# Redesigning an antibody against a Flavonifractor S-layer homology domain

A tyrosine at the end of a helix is the most distinctive residue of this site: the starting antibody hydrogen-bonds to its backbone and packs against it from separate loops. The target is an S-layer homology domain-containing protein from Flavonifractor, possibly just one domain of it, and the binder is an antibody Fv. Every structure and outcome here is a computed prediction, and none comes from an assay.

Target sequence: APDDTVTREQLATILYRYAEYKEYDVSAKGDLTTFADGSTVSTWAADGMTWAVGAQLITGKDGGKLDPTGTATRAEVATILMRFCENVAK

Starting design: VH: QVQLVQSGAEVKKPGSSVKVSCKASGGTFSGGSIGWVRQAPGQGLEWVGSVFRNTGNANYARKFQGRVTITADKSSNIAYMELTSLRFEDTAVYYCARDRMELDIESLTVGFGNMAVWGQGTTVTVSS VL: QSALTQPPSASGSPGQSVTISCTGTYNDVGGYNSVSWYQQHAGKVPKLMIFEDSKRPSGVPDRFSGSKSGNTASLTVSGLQAEDEADYYCSSANLLTAIAVFGGGTKLTVL

A model of the two together, with the target as the first chain:
């Protein structure tokens, strides 16, 4: 849906599914416990978010938070996509 | 042109297991998702599950959770579906199909591909 | 049980248009779900007619069209021909969960 907003964990999951489909390297695994709110990542998003943190696509926000259910701003989406293109889909 | 060729028909007893294979011929699976769909006699299509071949991550319809295992061997270009604890109602034709996905990364426009290429089907008959 | 509801049958005369509906919830049809339509003639494997709600694969005539509004997807077959007589299935796939489901199917009869 082109007009819908996307949460940070949704975006990570979408990129993870695409990377799985394209057979890019998805072996990176971050440590979600280093974030104060890492336990709030939805069950369906755990793999995507763990990967995205490990691949340095998603970094923490102020206060050591991951903010998984928060809506990604346009600037955040652009940054995460740039990192995906540079680090994963090279 | 890629074709999917499935293993031959099986006759099985209740309580046993069946493993159906699906090999890409004339190319590769061209992307990483392989789905499995079944059709009982006179009935509709029913999604069983799928697998992403680079990770081995599989997803299953709730109805089959615990009885089905879907795998892929990238080196041989073969996918498998194994169904255990067979029942009479598992009698069906089992199809494999290549699932497609597209994402335009620059615009974040998600095109979720679907099953354009199907195997010929494998008839599994569960009979005492 | 199917999460997607289709009418069990539909019919039309040659040259007419027929629309087949496929209804679910937001989680089944809306959001990050992609709807496809399949045609199946008796004894044959299914053939993809529509994907991503409204796109046609190469080789599918433009008299087959798909749309989605709210929680309902629709397949419209215009200029109905005898060979269009078949079973038609909708399918919805969720990008986030990688789970798919089929509707119960619609038997289209050309009168």
């Amino acid at each position: 849906a082109p007009d819908d907003t996307v949460t940070r964990e949704q975006l990570a999951t979408i990129l993870y599914r695409y990377a799985e489909y394209k057979e890019y390297d998805v072996s990176a695994k971050g440590d979600l416990t280093t974030f104060a709110d890492g336990s709030t990542v939805s069950t369906w998003a755990a793999d995507g978010m763990t990967w995205a943190v490990g691949a340095q696509l998603i970094t923490g926000k102020d206060g050591g938070k991951l903010d998984p259910t928060g809506t990604a701003t346009r600037a955040e989406v652009a940054t995460i996509l740039m990192r995906f293109c540079e680090n994963v889909a090279k | 042109q890629v074709q999917l060729v499935q293993s031959g028909a099986e006759v099985k007893k209740p309580g046993s297991s069946v493993k159906v294979s699906c090999k890409a011929s004339g190319g590769t699976f061209s992307g990483g998702s392989i789905g499995w769909v079944r059709q009982a006699p006179g009935q509709g299509l029913e999604w069983v599950g799928s697998v992403f071949r680079n990770t081995g991550n599989a997803n299953y319809a709730r109805k089959f959770q615990g009885r089905v295992t879907i795998t892929a061997d990238k080196s041989s270009n073969i996918a498998y579906m194994e169904l255990t604890s067979l029942r009479f109602e598992d009698t069906a034709v089992y199809y494999c199909a290549r699932d497609r996905m597209e994402l335009d990364i620059e615009s974040l426009t998600v095109g979720f591909g679907n099953m354009a290429v199907w195997g010929q089907g494998t008839t599994v008959t569960v009979s005492s | 049980q199917s999460a997607l509801t289709q009418p069990p049958s539909a019919s039309g005369s040659p040259g007419q248009s027929v629309t087949i509906s496929c209804t679910g919830t937001y989680n089944d049809v809306g959001g990050y779900n992609s709807v496809s339509w399949y045609q199946q003639h008796a004894g044959k494997v299914p053939k993809l007619m529509i994907f991503e709600d409204s796109k046609r694969p190469s080789g599918v005539p433009d008299r087959f069209s798909g749309s989605k509004s709210g929680n309902t997807a629709s397949l419209t077959v215009s200029g109905l021909q005898a060979e269009d007589e078949a079973d038609y299935y909708c399918s919805s796939a969720n990008l986030l969960t990688a789970i798919a489901v089929f509707g119960g199917g619609t038997k289209l009869t050309v009168l």

Numbering is sequential along each chain, not by an antibody scheme. Antibody residues are marked heavy or light, and all others belong to the target.

The tyrosine is Y21, which shares a backbone hydrogen bond with heavy G32 and touches heavy F52 and heavy M101. Heavy CDR-H2 faces an acidic patch, where heavy T55 and heavy N57 hydrogen-bond to E20 and heavy R53 forms a salt bridge with E23, as does framework residue heavy K74. Heavy CDR-H3 lies over L11, Y18 and L81, while the light chain covers Q10, T13, I14, R17 and W44.

## 1. Heavy I105L

Heavy I105L ranks about the same as the starting design, which stays in place.

The isoleucine, in CDR-H3, packs against Y18 and L81. Leucine keeps Y18 and trades L81 for F84, while heavy N54 loses its hydrogen bond to the Y24 backbone. The two side chains are hydrophobic isomers, and swapping one nonpolar neighbour for another appears to be an even exchange.

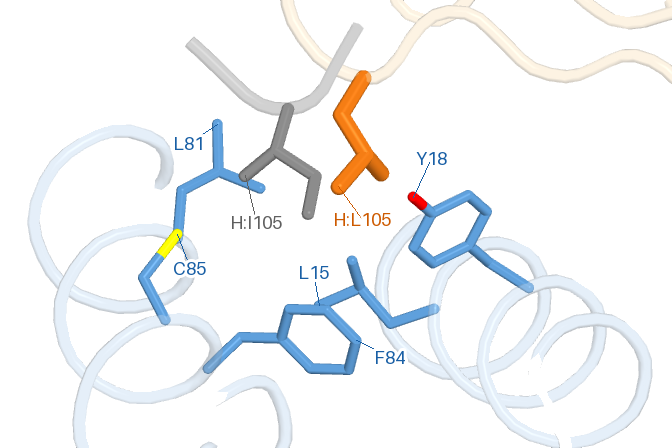
Heavy I105L beside L15, Y18, L81, F84 and C85, with the old side chain in gray, the new one in orange and target residues in blue. These views use one predicted model apiece and draw its polar contacts as dashes; a bond that most other predictions lack is treated as absent in the text.

## 2. Heavy R100L + light A98E

With heavy R100L + light A98E, the modelled interface deteriorates, and neither change is kept.

Heavy position 100, in CDR-H3, only grazes Y21 as either residue. In CDR-L3, light A98 is at the fringe of R17, whereas the glutamate packs against that arginine and forms a salt bridge with it. However, it also brings a negative charge close to E20. Heavy F52 and heavy M101 both lose their packing on R17, and light Y32 picks up P2.

Repulsion and lost packing may outweigh the salt bridge, but removing the heavy-chain arginine could equally be responsible.

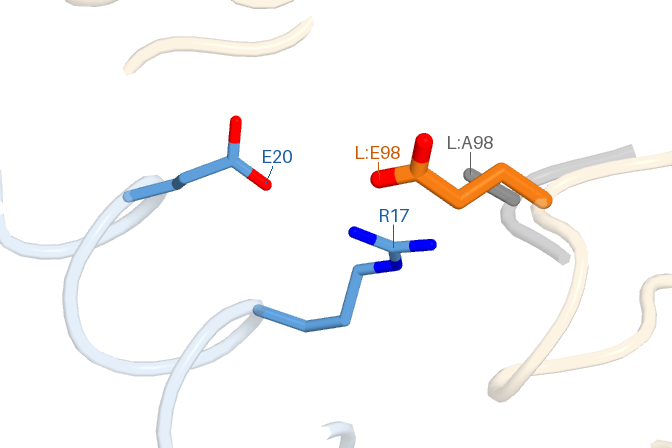
Light A98E with target residues R17 and E20.

## 3. Heavy D99M

Heavy D99M ranks better and becomes the best design so far.

This CDR-H3 position makes only marginal contact with Y21, before and after. The new contact is elsewhere, a hydrogen bond from light Y32 to the T5 backbone. Replacing a charged side chain with a flexible, nonpolar one may help the loop settle, but the contacts do not really explain the gain.

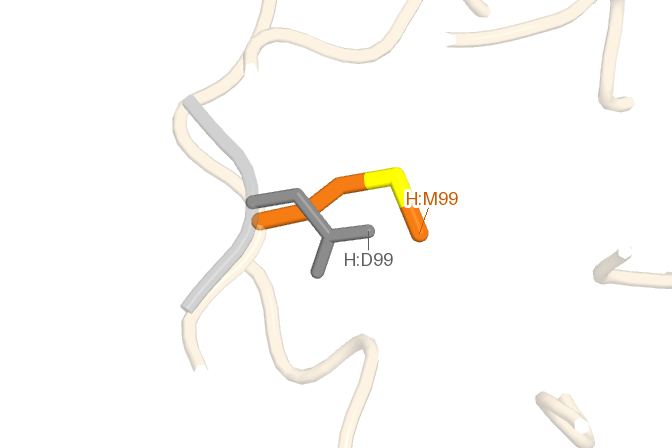
Heavy D99M, with no target residue near enough to be drawn.

## 4. Light Y32I

Light Y32I leaves the ranking essentially unchanged and is not carried forward.

The CDR-L1 tyrosine packs against Q10 and I14 and hydrogen-bonds to the T5 backbone. Isoleucine, shorter and without a hydroxyl, retains only I14. Meanwhile, heavy N54 gains a hydrogen bond to the E20 backbone. Unless that compensates, the bond to T5 seems to count for little, and nonpolar contact with I14 may be enough here.

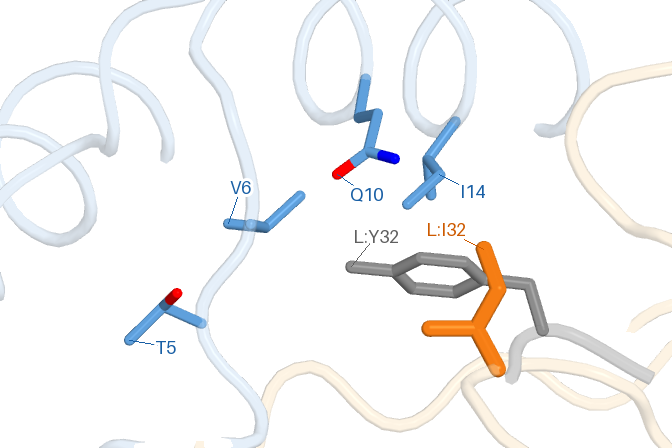
Light Y32I with T5, V6, Q10 and I14 of the target.

## 5. Heavy N114A + light Y32F

The modelled interface improves with heavy N114A + light Y32F, and both changes enter the best design so far.

Heavy position 114, in CDR-H3, has no consistent contact with the target as either residue. Light F32 gives up the hydrogen bond to T5, keeps Q10 and I14, and adds P2. Heavy I105 also gains packing against C85.

A plain aromatic ring is a reasonable match for proline and isoleucine, but the alanine could be acting through loop shape. Neither change can be credited alone.

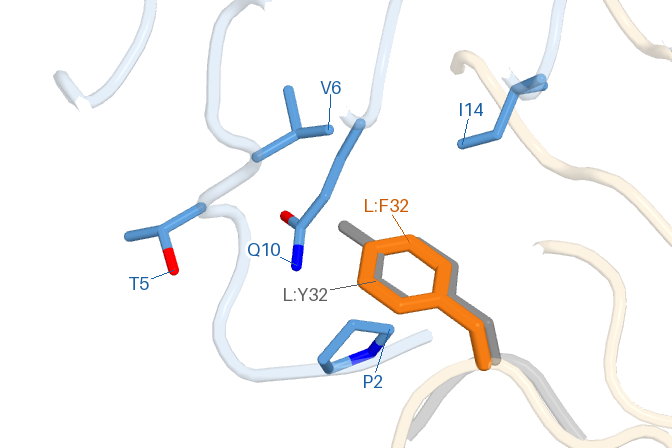
Light Y32F among target residues P2, T5, V6, Q10 and I14.

## 6. Heavy E102D

Heavy E102D makes no appreciable difference to the ranking, so the glutamate stays.

Both acids merely brush Y18 from CDR-H3. The change preserves the charge and shortens the side chain by one methylene, which probably matters little for a residue so loosely engaged.

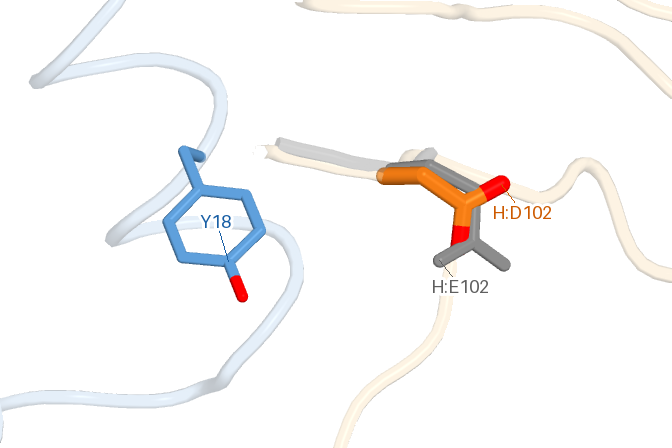
Heavy E102D next to the target's Y18.

## 7. Heavy I105T

Heavy I105T ranks level with the best design so far and is set aside.

The isoleucine now packs against L81 and C85, and threonine holds only C85. Threonine keeps the branched shape but is smaller and more polar. Its acceptance suggests that this position's contact with L81 contributes little.

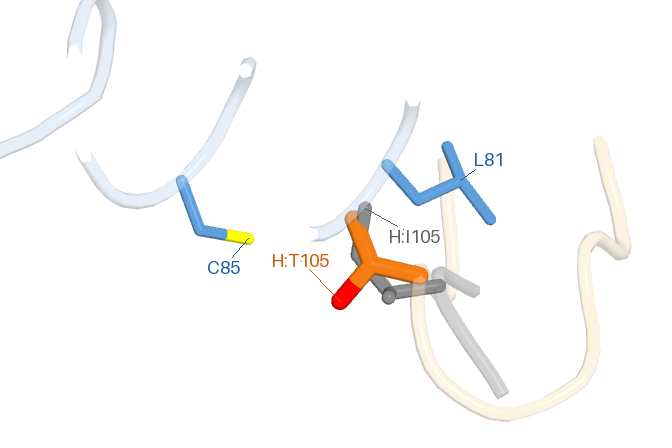
Heavy I105T with target residues L81 and C85.

## 8. Heavy N57L

Heavy N57L ranks worse, and the asparagine is retained.

From CDR-H2, the asparagine hydrogen-bonds to Y16 and E20. Leucine is similar in size but has no polar side-chain atoms, and it hardly reaches either residue. Heavy I105 also loses C85. The likely cost is that a hydroxyl and a carboxylate are left without their partner, with no packing gained in return.

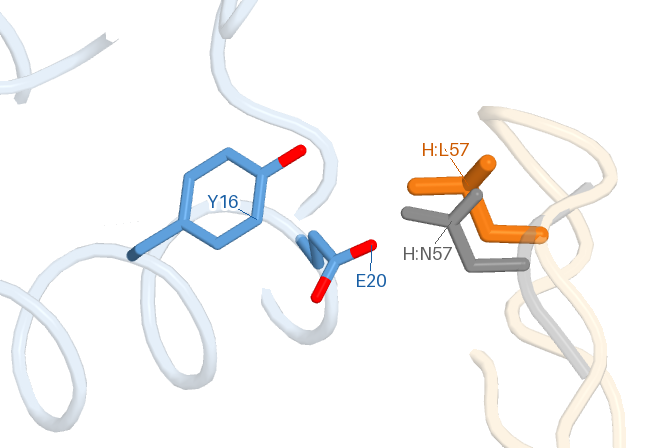
Heavy N57L facing Y16 and E20 of the target.

## 9. Light Y26V

The modelled interface holds steady with light Y26V, which is not adopted.

Neither residue at this CDR-L1 position makes lasting contact with the target. A large aromatic side chain can apparently shrink without consequence when it lies outside the interface.

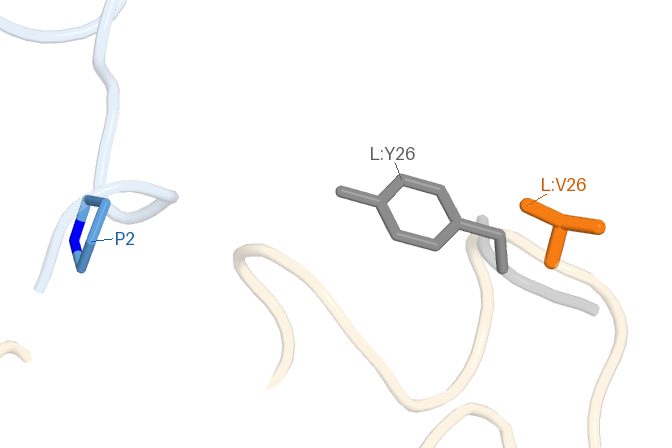
Light Y26V with the target's P2.

## 10. Heavy N57R

With heavy N57R the ranking stays about where it was, and the best design so far keeps its asparagine.

Arginine preserves the hydrogen bond to Y16, packs against Y16 and E20, and forms salt bridges with E20 and D47. It also places a positive charge near R17. Elsewhere, heavy S33 gains Y21, heavy L108 trades L11 for V77, and light L96 loses W44.

Arginine is tolerated where leucine was not, which suggests that this position needs a hydrogen-bonding side chain. The salt bridges bring no net benefit, perhaps because of repulsion from R17 and the cost of ordering a long side chain.

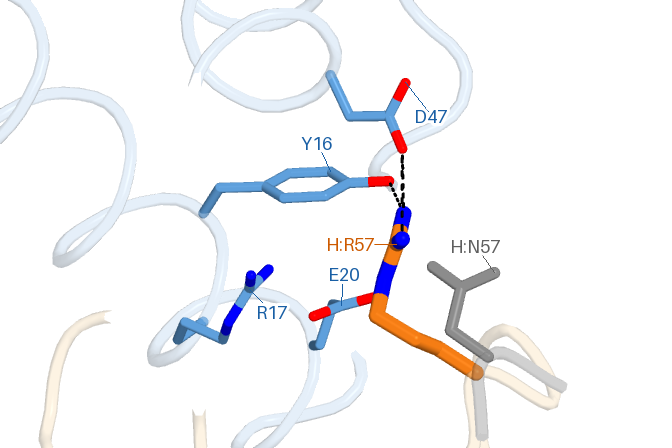
Heavy N57R among target residues Y16, R17, E20 and D47.

## 11. Heavy T55M

The modelled interface deteriorates with heavy T55M, so the change is dropped.

The CDR-H2 threonine both packs against E20 and hydrogen-bonds to it. Methionine does neither and reaches V26 instead. Its neighbours lose contacts too: heavy F52 with R17, heavy N54 with the Y24 backbone, and heavy N57 with Y16. Light L95 gains a backbone hydrogen bond to R17.

A short side chain with a hydroxyl seems to hold this loop against E20, a job that hydrophobic contact with V26 does not replace.

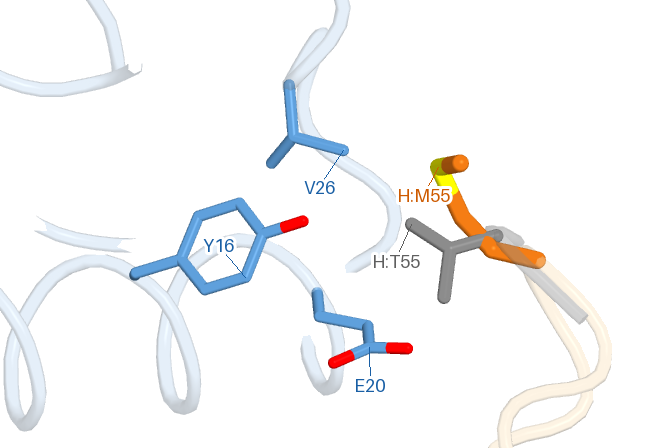
Heavy T55M with Y16, E20 and V26 of the target.

## 12. Light L95D

Light L95D ranks better and is carried forward in the best design so far.

The CDR-L3 leucine packs against I14. Aspartate loses that contact, and its backbone hydrogen-bonds to R17. CDR-H3 also rearranges its contacts: heavy L103 gains L15 and heavy L108 gains V6 and V77, while heavy M101 loses Y18 and heavy I105 loses C85.

A negative charge near R17 is plausibly favorable, but no salt bridge appears, and leucine made the same backbone bond in trial 11. The benefit may therefore come partly from the repacking of CDR-H3.

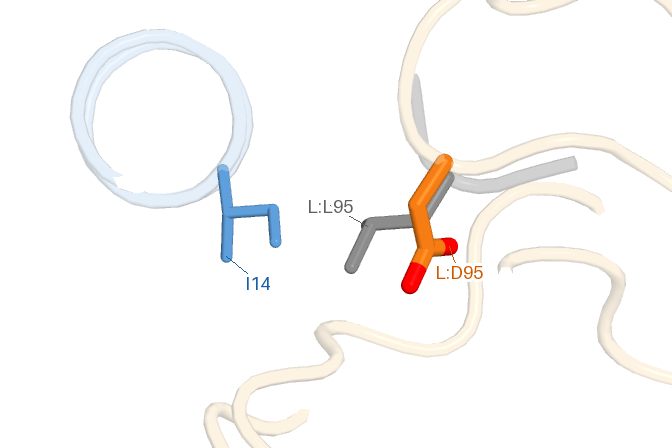
Light L95D beside the target's I14.

## 13. Heavy L108G

Heavy L108G ranks worse than the best design so far and is discarded.

The CDR-H3 leucine packs into a hydrophobic patch formed by V6, L11 and V77. Glycine has no side chain and keeps no regular contact. Heavy L103 loses L15, heavy V110 loses Y18, and heavy N57 loses its hydrogen bond to Y16. In exchange, heavy R98 hydrogen-bonds to Y21 and heavy M101 regains Y18. These wider shifts suggest that the leucine anchors the loop.

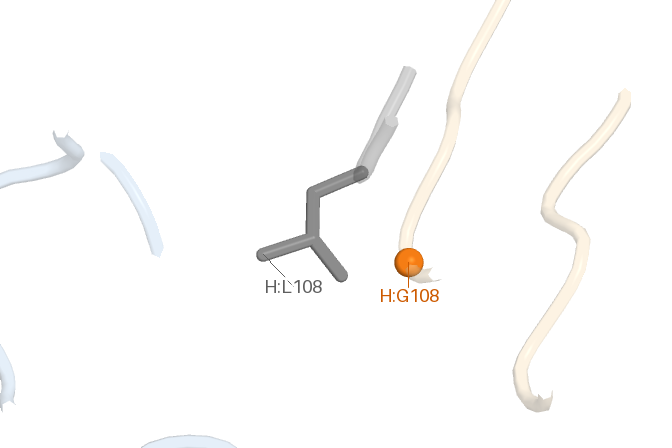
Heavy L108G, with the old binder laid onto the new pose and no target residue close enough to be drawn.

## 14. Heavy I105L

Tried in the current background, heavy I105L ranks much the same as the best design so far, and isoleucine remains.

Both residues pack against L81. With leucine and threonine each tolerated, this position looks permissive.

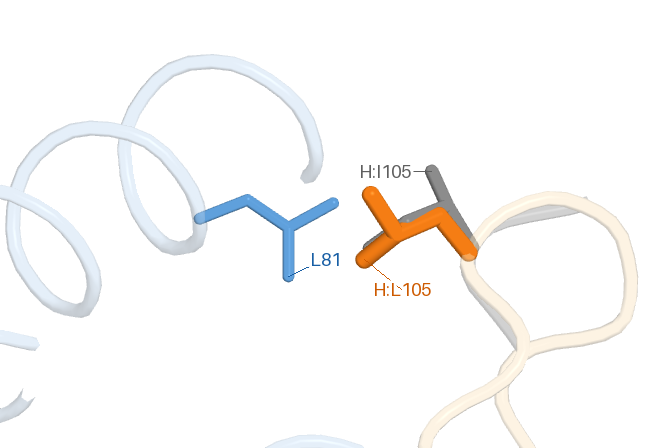
Heavy I105L against the target's L81.

## 15. Heavy L108S

With heavy L108S, the modelled interface deteriorates, and the leucine stays.

Serine gives up the packing against V6, L11 and V77, and only skims V77 and L81. The surrounding gains and losses match those seen with glycine. Because serine is less flexible than glycine yet also fails, the missing hydrophobic bulk is the likelier cause in both cases.

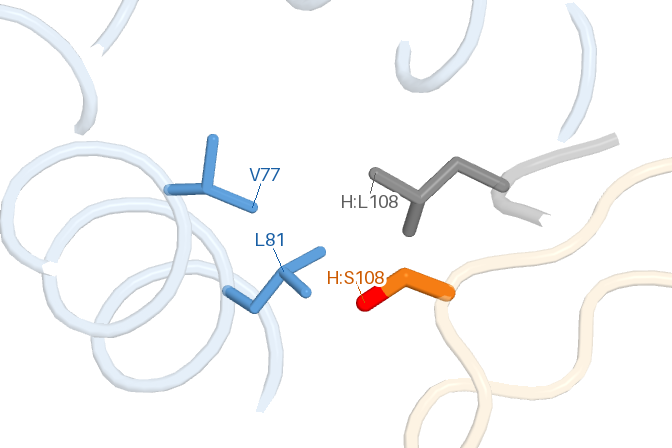
Heavy L108S with V77 and L81, the old binder laid onto the new pose.

## 16. Heavy M99Y + light F32Y

Heavy M99Y + light F32Y ranks far worse, and neither change is kept.

Heavy Y99 loses even the methionine's faint contact with Y21. Light Y32 keeps I14 but not the phenylalanine's packing against V6 and Q10. At the core, heavy G32 loses its backbone hydrogen bond with Y21, and heavy F52 loses E20 and Y21. New contacts appear from heavy I105 to Y18, light V29 to W44, and the light G30 backbone to Q10, suggesting a shifted pose.

Earlier designs accommodated light Y32, so crowding by the ring at heavy position 99 is a reasonable suspicion, though the changes are not separated here.

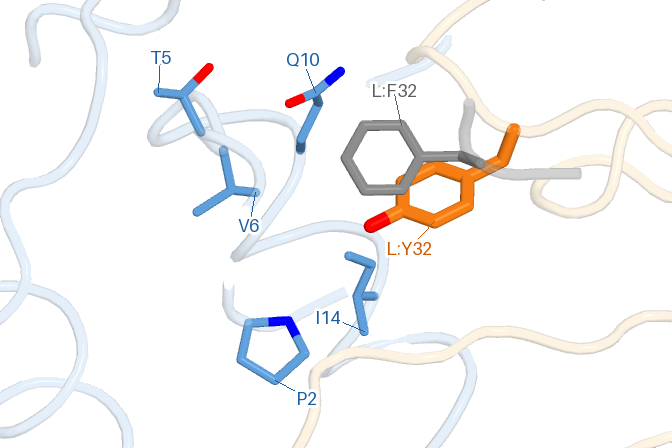
Light F32Y with target residues P2, T5, V6, Q10 and I14.

## The final design

The best design overall comes from trial 12 and carries heavy D99M + heavy N114A + light Y32F + light L95D. It ranks far better than the start, and its interface is predicted with confidence.

Final design: VH: QVQLVQSGAEVKKPGSSVKVSCKASGGTFSGGSIGWVRQAPGQGLEWVGSVFRNTGNANYARKFQGRVTITADKSSNIAYMELTSLRFEDTAVYYCARMRMELDIESLTVGFGAMAVWGQGTTVTVSS VL: QSALTQPPSASGSPGQSVTISCTGTYNDVGGFNSVSWYQQHAGKVPKLMIFEDSKRPSGVPDRFSGSKSGNTASLTVSGLQAEDEADYYCSSANDLTAIAVFGGGTKLTVL

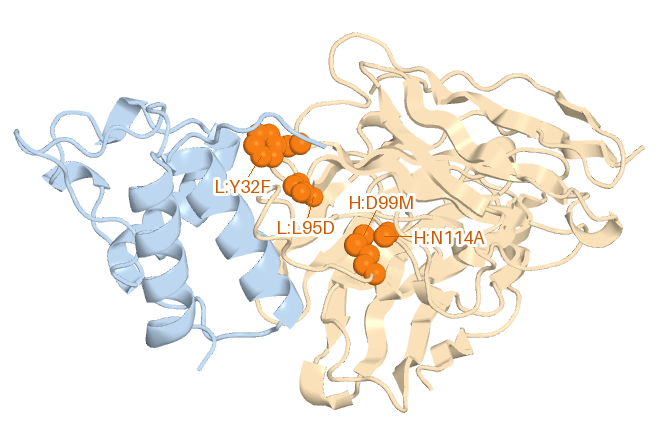
The whole final complex, with the target in pale blue, the binder in pale orange and the side chains that differ from the start as orange spheres.

## What this target wants from a binder

The predictions favor a bulky hydrophobic side chain at heavy position 108, where leucine covers V6, L11 and V77. Around E20 they favor hydrogen-bonding side chains: threonine at heavy 55, and asparagine or arginine at heavy 57. The final model also keeps heavy G32 and heavy F52 against Y21, heavy R53 and heavy K74 paired with E23, and light L96 against R17 and W44, although none of these was varied.

Methionine is preferred to aspartate at heavy 99, and aspartate to leucine at light 95, both possibly for indirect reasons. Light F32 fits against V6, Q10 and I14, but its benefit is seen only together with heavy A114. Heavy 102, heavy 105 and light 26 accept the substitutions tried.

The predictions argue against glycine or serine at heavy 108, nonpolar replacements at heavy 55 and 57, and the combination heavy M99Y + light F32Y. They also give little reason to add charges near R17 and E20, where a salt bridge to one can bring a like charge close to the other.